The starting design is a 119-residue nanobody modelled against the *Caenorhabditis elegans* F-box associated domain-containing protein sdz-33.

Target: MATVPFPILCLPDFVLQKSLKLMGVVEHLCLSILSKNIKQLIATLKGYPKCFSFKFVPFTSLTVVGERFKHFSFRFDIDESSQNANLRSYTDEGTYITLTVPGFTVKHWIEHVAYVLCRNNSIKLVLWEPNIDEVYEIVKDMRTVEVVIVSSEIQSCHLLKLFPSLRYLGVYKAPISAQILTYNLLHLEVKTKVTLNDILISNCSNFSISGNDVSDKELNFFMRSWIKGSNPRLTKFYIRNSLRVRDPYLETVLFQNIDYIETHKKIYWRTFEISRPDGTKADVMWDPLYNSYFNMTVQH

Starting nanobody: QVQLVESGGGLVQPGGSLRLSCAASGFTFSSSIMTWVRQAPGKGPEWIAVISSLSGKISVDSTKGRFTISRDNAKNTLYLQMTSLKPEDTALYYCAKGVPWSRDYMDYRGPGTQVTVSS

The two are predicted to dock like this:
């Protein structure tokens, strides 16, 4: 007695969509290289998940950021003579796999993954020691990118020319330039050395600083300058300090020659308010015990 | 009436090579996704390679790139080229129609061909 088989690839689209929704990102990627119909169905299932990132490390890799910050990493195995590339990863079930499509380069893989998993999402580039022109050739047809410069010096004018819609930039180890500081970014994250003057000339909306030794006297100068109109586009200024080795910021030093009010007082945090003459207000807070952070947020 | 018949197995010394074949009939081979599966004694089945009609391939890294799946649509034949064989590759090898994560792929498989790697 023969029975009619139910292969997944012969199911009606609505049944296929239900089955596909139960699968993980790696299974979706696997199926997407096996069938054009399945590829297109998977592309319609994802809304706007977290953006994926593309890293240049000792080897080139792709990381897809899924729901709840779950990360799926793929390493490229590149044939230098042909530039053909394979993807390697683990499945959700722990099987280590290699995905091969004849003729696929790194660029083809990036475009395929973006179409299948991350359509309409910006991509995040993590640049360790890249040739930026080679990176641009891979990603130039993608939507607006976020860039993080980790361990190399990249010419600022060249970067900004290649990515004119850049809204997010991180500078981790490379020296930061005045051209970057004054660029109209939505978010600038810096983990390299910055000076008080660098802070004062910055034109980003959200400025995050880590790994710097910014004193309460320097923050006082910054806030007095802000009250007088400096940093007109700034909406959030955040500093993450090293823990356990620094004295807490002193309220009397921070607010020297500044009119302020305390708006919130709890055992483990306090919030203060400062104002510009035009009525614009900002909330200020810092870690009162270990000086692990300082935050200033402009009110709307 | 899907029919799949494997051949090319046998006894081989460690480091040797084998080429397995799977002759297909009773369906449109050239438009089908095909899978090689192996089953070692006392273990469950393990899929090792998948090939699409358009030559997209997926392989498990447990074979360390030693196994290559291919197809010849003019001959309705699926192949598995095995090199640098090891004793842990000893298993029954069979081909299947479909993808390994489908609930139904095991319903369309051949009887298998035995590969034994020992000195």
């Amino acid at each position: 007695m023969a029975t009619v088989p139910f292969p997944i690839l012969c199911l009606p689209d609505f049944v296929l969509q239900k089955s596909l929704k139960l699968m993980g990102v790696v299974e979706h990627l696997c199926l997407s290289i096996l069938s054009k119909n399945i590829k297109q169905l998977i592309a319609t299932l994802k809304g706007y998940p977290k953006c994926f990132s593309f890293k240049f490390v000792p080897f080139t890799s792709l990381t897809v950021v899924g729901e709840r910050f779950k990360h799926f990493s793929f390493r490229f195995d590149i044939d230098e003579s042909s530039q053909n590339a394979n993807l390697r990863s683990y499945t959700d079930e722990g099987t280590y796999i290699t995905l091969t499509v004849p003729g696929f380069t790194v660029k083809h893989w990036i475009e395929h993954v973006a179409y299948v998993l991350c359509r309409n999402n910006s991509i995040k580039l993590v640049l360790w020691e890249p040739n930026i022109d080679e990176v641009y050739e891979i990603v130039k047809d993608m939507r607006t990118v976020e860039v993080v410069i980790v361990s190399s010096e990249i010419q600022s004018c060249h970067l900004l020319k290649l990515f004119p819609s850049l809204r997010y930039l991180g500078v981790y180890k490379a020296p930061i330039s005045a051209q970057i500081l004054t660029y109209n970014l939505l978010h600038l994250e810096v983990k390299t050395k910055v000076t008080l003057n660098d802070i004062l000339i910055s034109n980003c909306s959200n400025f995050s600083i880590s790994g710097n030794d910014v004193s309460d006297k320097e923050l006082n100068f910054f806030m007095r300058s802000w009250i007088k109109g400096s940093n007109p586009r700034l909406t959030k200024f955040y500093i993450r300090n090293s823990l356990r080795v620094r004295d807490p910021y002193l309220e009397t030093v921070l607010f020297q020659n500044i009119d302020y009010i305390e708006t919130h007082k709890k055992i483990y945090w306090r919030t203060f308010e400062i104002s510009r003459p035009d009525g614009t207000k900002a909330d200020v807070m810092w870690d009162p015990l270990y000086n692990s952070y300082f935050n200033m947020t402009v009110q709307h | 009436q899907v029919q799949l018949v494997e051949s090319g197995g046998g006894l081989v010394q460690p480091g040797g090579s084998l080429r397995l074949s799977c002759a297909a009939s009773g369906f449109t081979f050239s438009s089908s996704i095909m899978t090689w599966v192996r089953q070692a004694p006392g273990k469950g089945p393990e899929w090792i390679a998948v090939i699409s009609s358009l030559s997209g391939k997926i392989s498990v890294d447990s074979t360390k790139g030693r196994f290559t799946i291919s197809r010849d649509n003019a001959k309705n034949t699926l192949y598995l080229q095995m090199t640098s064989l090891k004793p842990e590759d000893t298993a029954l090898y069979y081909c299947a129609k479909g993808v390994p994560w489908s609930r139904d792929y095991m319903d369309y498989r051949g009887p298998g061909t035995q590969v034994t790697v020992s000195s």

Numbering runs sequentially along each chain, not by an antibody scheme. The nanobody lays CDR2 and the adjoining framework along a target strand, its Lys57, Ser59 and Asp61 making backbone hydrogen bonds with target Thr100, Thr98 and Tyr96. Nearby, binder Ile33, Val50, Ser52, Ile58 and Trp101 gather around Leu34 on a target helix. All structures here are computational predictions, and the effects are scored at their interfaces rather than measured. Each trial starts from the best design so far, the parent.

## Trial 1: Ser55Gly

Ser55, in the binder's CDR2, rests against target Pro102. With glycine there, the modelled interaction gets stronger, and the mutation is kept. Gly55 only grazes target Thr100, Val101 and Pro102, so the gain may come from backbone freedom in the turn rather than from packing.

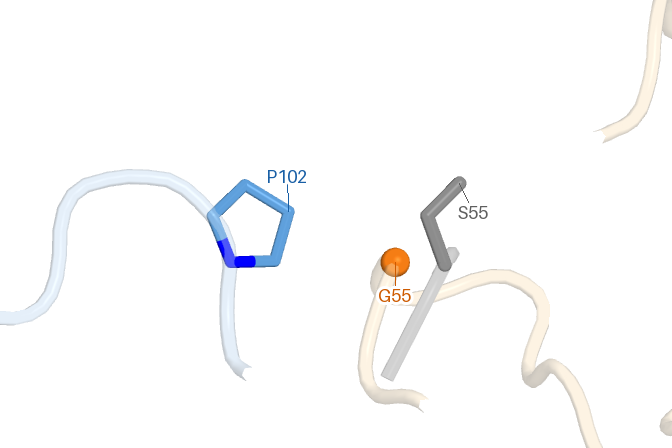
Ser55Gly beside target Pro102, with the old side chain gray, the new one orange and target residues blue. In every panel, a dashed line is a polar contact in that particular model; some don't hold up in repeat predictions, and the text doesn't count them.

## Trial 2: Trp101Tyr

In CDR3, Trp101 covers Cys30, Leu31 and Leu34 of the target helix. Tyrosine leaves predicted binding about the same, and the parent stays. The smaller ring meets target Glu27 and Cys30, while other CDR3 residues reach the target's N-terminal segment, perhaps offsetting the lost leucine contacts.

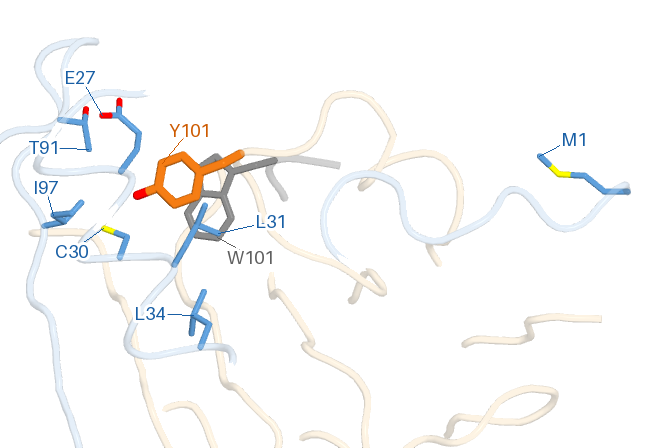
Trp101Tyr with target residues including Glu27, Cys30, Leu31 and Leu34.

## Trial 3: Val50Asp

Val50, at the start of CDR2, packs against target Leu34. Aspartate is predicted to impair binding severely and is dropped. The nanobody can no longer be placed reliably, probably because a carboxylate is costly to bury against a leucine.

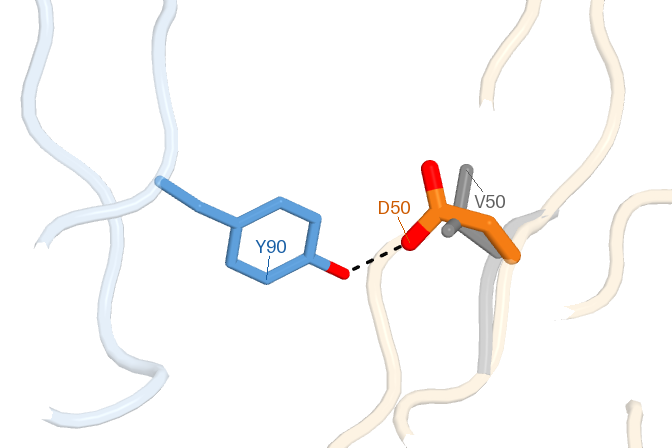
Val50Asp and target Tyr90, with the parent superimposed on the variant's pose.

## Trial 4: Gly55Ile

The parent's Gly55 skims target Thr100, Val101 and Pro102. On changing it to isoleucine, the modelled interface deteriorates sharply, so glycine stays. No dependable pose emerges from which to read contacts, but a β-branched side chain may fit this turn poorly.

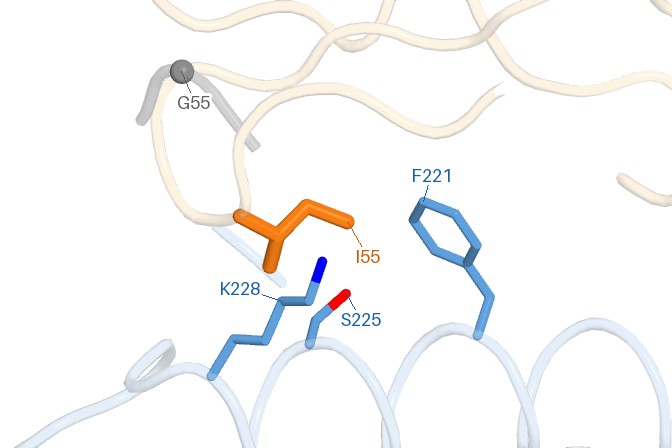
Gly55Ile and target Phe221, Ser225 and Lys228, with the parent superimposed on the variant's pose.

## Trial 5: Pro100Asn

Pro100 in CDR3 has no consistent contact with the target. Asparagine is expected to leave affinity essentially unchanged and is not kept. The pose shifts, and Asn100 packs against target Ile8 and bonds to it backbone to backbone. Binder Trp101 meanwhile loses target Cys30 and Leu34, so gains and losses plausibly cancel.

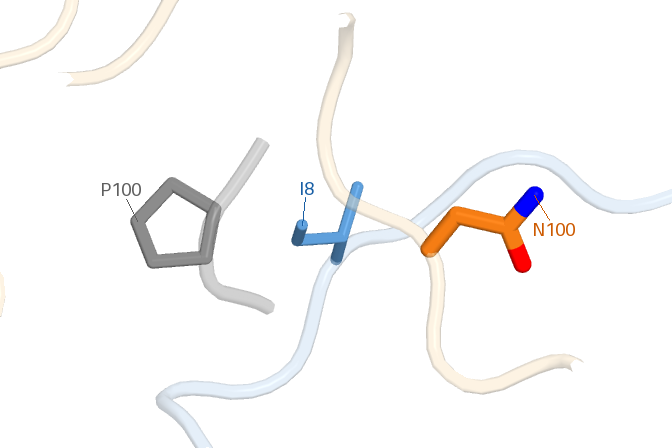
Pro100Asn and target Ile8, with the parent superimposed on the variant's pose.

## Trial 6: Gly56Thr

Gly56 in CDR2 lies loosely against target Ile33, Leu34 and Thr100 through Pro102. With threonine, the modelled interaction is about as strong as before, and the parent stands. Thr56 hydrogen-bonds to the backbone of target Ile33 and packs against that residue and target Val101. The pose also shifts, suggesting that accommodating threonine offsets what it adds.

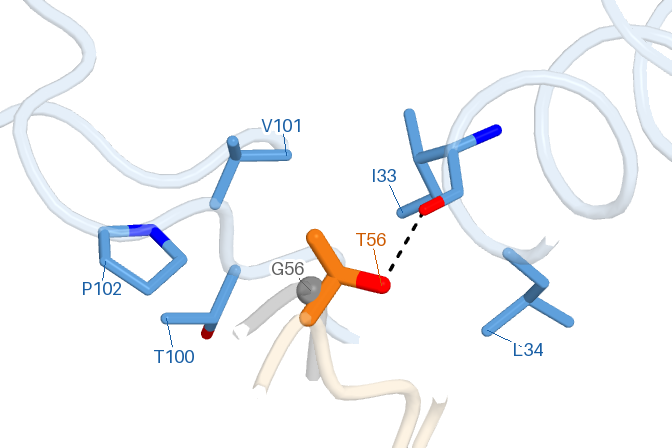
Gly56Thr among target Ile33, Leu34, Thr100, Val101 and Pro102.

## Trial 7: Gly56Ser

The same glycine, lightly touching the target's helix and the loop around its Val101, now becomes serine. The modelled interface improves, making this variant the parent. Ser56 contacts target Ile33 and hydrogen-bonds to its backbone, as threonine does. Lacking the methyl group, it probably makes that bond without disturbing the pose.

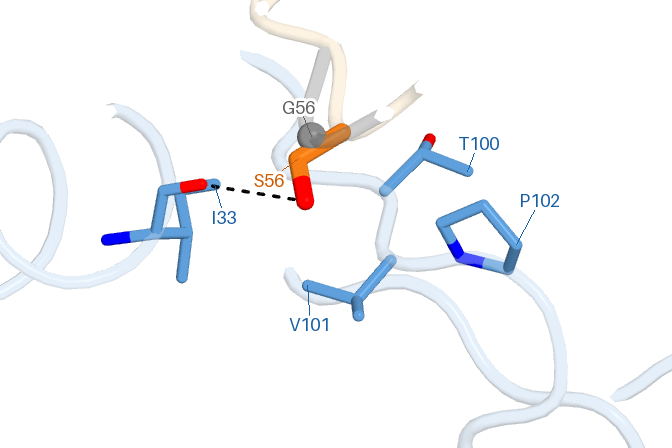
Gly56Ser among target Ile33, Thr100, Val101 and Pro102.

## Trial 8: Ile58Asn

Ile58 in CDR2 sits on target Cys30, Ile33 and Leu34. Asparagine is expected to reduce affinity greatly and is discarded. The model finds no convincing placement for this variant. The two residues are similar in size, so the likely problem is a polar amide facing a hydrophobic patch.

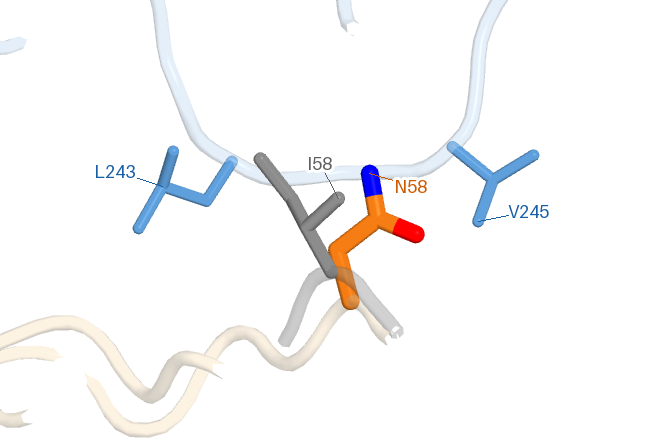
Ile58Asn and target Leu243 and Val245, with the parent superimposed on the variant's pose.

## Trial 9: Ser52Val/Ser102Val/Asp104Met

Ser52 in CDR2 contacts target Leu34; in CDR3, Ser102 brushes target Phe6, Pro7 and Ile8, and Asp104 rests on Pro7. With all three mutated, the modelled interaction gets weaker, and the parent is retained.

Val52 still meets target Leu34, while Val102 and Met104 add packing and backbone hydrogen bonds along the target's N-terminal segment. However, binder Ser56 loses its hold on target Ile33. That loss may outweigh the additions, though no single mutation can be blamed.

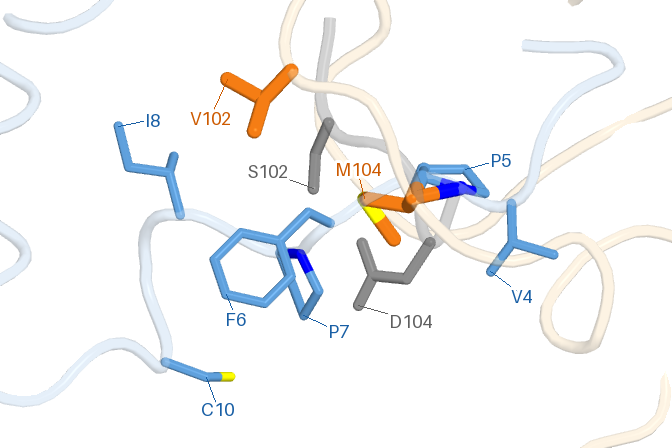
Asp104Met and Ser102Val with target Val4 through Ile8 and Cys10.

## Trial 10: Ile58Ser/Ser102Val/Asp104Lys

Binder Ile58 spans target Cys30, Ile33 and Leu34, while binder Ser102 and Asp104 lie near target Pro7. This combination is predicted to impair binding and is set aside.

Ser58 touches target Cys30 and hydrogen-bonds to its backbone but gives up the other two helix contacts. Val102 meets target Ile8, and Lys104 stays on Pro7. Lost hydrophobic packing at position 58 would agree with trial 8, although the mutations are not separated here.

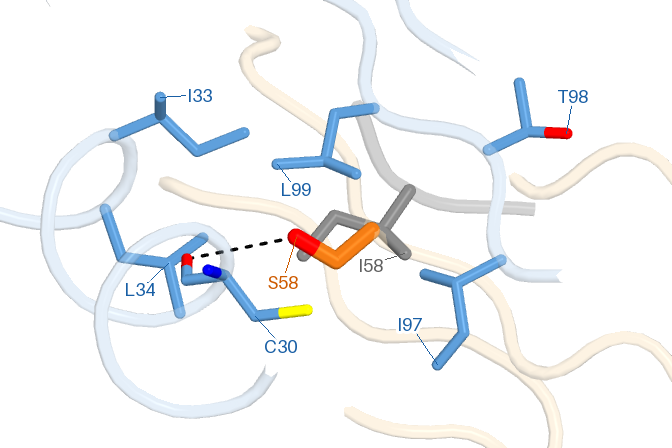
Ile58Ser with target Cys30, Ile33, Leu34 and Ile97 through Leu99.

## Trial 11: Leu54Gly/Lys57Thr/Ser102Leu

In the parent's CDR2, Leu54 grazes target Lys36 and Pro102, and Lys57 pairs with the backbone of target Thr100; CDR3's Ser102 skims target Phe6 through Ile8. Together the mutations are expected to enhance affinity, and all three are carried forward.

Thr57 keeps the backbone bond, Gly54 just reaches target Pro102, and Leu102 lightly touches target Leu16 and Met23. Binder Val99 gains target Leu34 as Asp104 leaves target Pro7. Threonine may suit the strand and glycine the turn, but the credit cannot be divided.

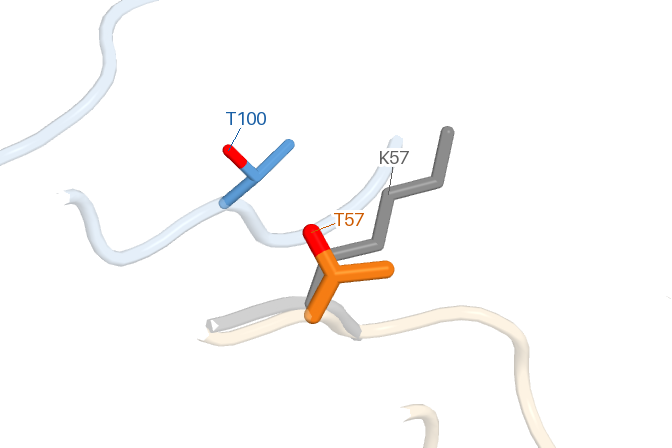
Lys57Thr beside target Thr100.

## Trial 12: Ser56Phe

Binder Ser56 bonds to the backbone of target Ile33 and packs between that residue and target Val101. With phenylalanine the modelled interface deteriorates, so serine remains. The ring lies on target Val101 and Pro102 instead, presumably too bulky for serine's niche and unable to replace its hydrogen bond.

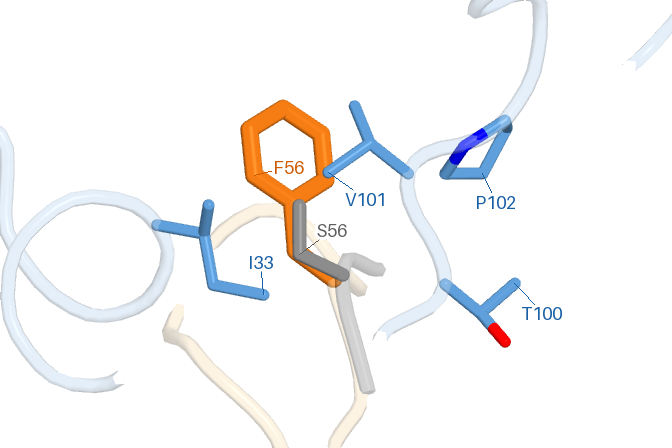
Ser56Phe among target Ile33, Thr100, Val101 and Pro102.

## Trial 13: Gly55Met

Binder Gly55 now has only a glancing contact with target Pro102. Methionine makes no appreciable difference to predicted binding, and glycine is retained. Met55 scarcely engages that proline either. Size alone therefore seems not to explain the isoleucine result; branching may matter more, although the neighboring Gly54 could also make this parent more tolerant.

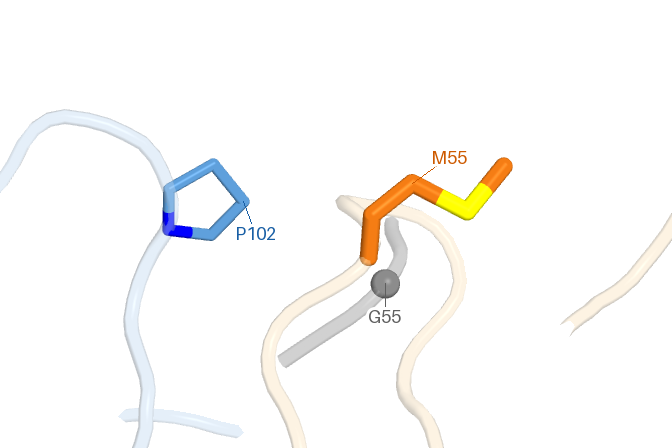
Gly55Met beside target Pro102.

## Trial 14: Trp101Tyr

In the current parent, Trp101 still covers target Cys30, Leu31 and Leu34. The modelled interaction holds roughly steady with tyrosine, and tryptophan stays. Tyr101 packs against target Glu27, Cys30 and Leu31; binder Tyr105 gains target Ile8 and Leu11, while framework Lys64 loses a salt bridge to target Asp77. Either aromatic ring appears adequate on this helix.

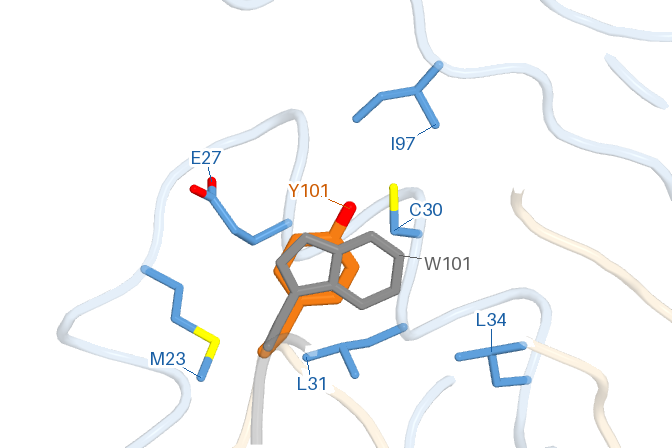
Trp101Tyr with target Met23, Glu27, Cys30, Leu31, Leu34 and Ile97.

## The resulting design

The best design overall comes from trial 11 and carries Leu54Gly/Ser55Gly/Gly56Ser/Lys57Thr/Ser102Leu. Its interface is confidently modelled, and its predicted binding is far better than that of the start.

Final nanobody: QVQLVESGGGLVQPGGSLRLSCAASGFTFSSSIMTWVRQAPGKGPEWIAVISSGGSTISVDSTKGRFTISRDNAKNTLYLQMTSLKPEDTALYYCAKGVPWLRDYMDYRGPGTQVTVSS

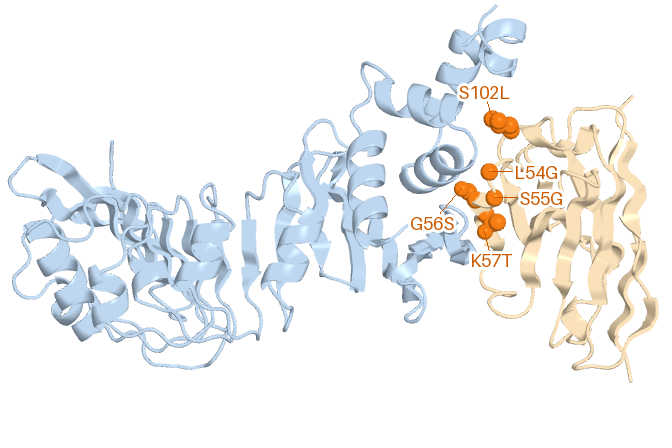
The whole final complex, with the target pale blue, the binder pale orange and side chains that differ from the start as orange spheres.

The predictions favor a binder that covers the target helix at Cys30, Leu31, Ile33 and Leu34 with hydrophobic side chains: binder Val50, Ile58 and Val99, plus tryptophan or tyrosine at 101. Alongside, the backbone of binder residues 57, 59 and 61 pairs with the target strand. The framework contributes too, with Trp47 against target Ile97, and Asp61 and Lys64 forming salt bridges to target Arg88 and Asp77, respectively.

In the CDR2 turn, the models prefer a small hydrogen-bond donor, serine, at 56 and glycine at 55, where methionine is also tolerated. They argue against a charge at 50, polar replacements at 58, isoleucine at 55 and a large ring at 56. Extra contacts with the target's N-terminal segment bring no predicted gain in these variants and are not worth loosening the hold on the helix.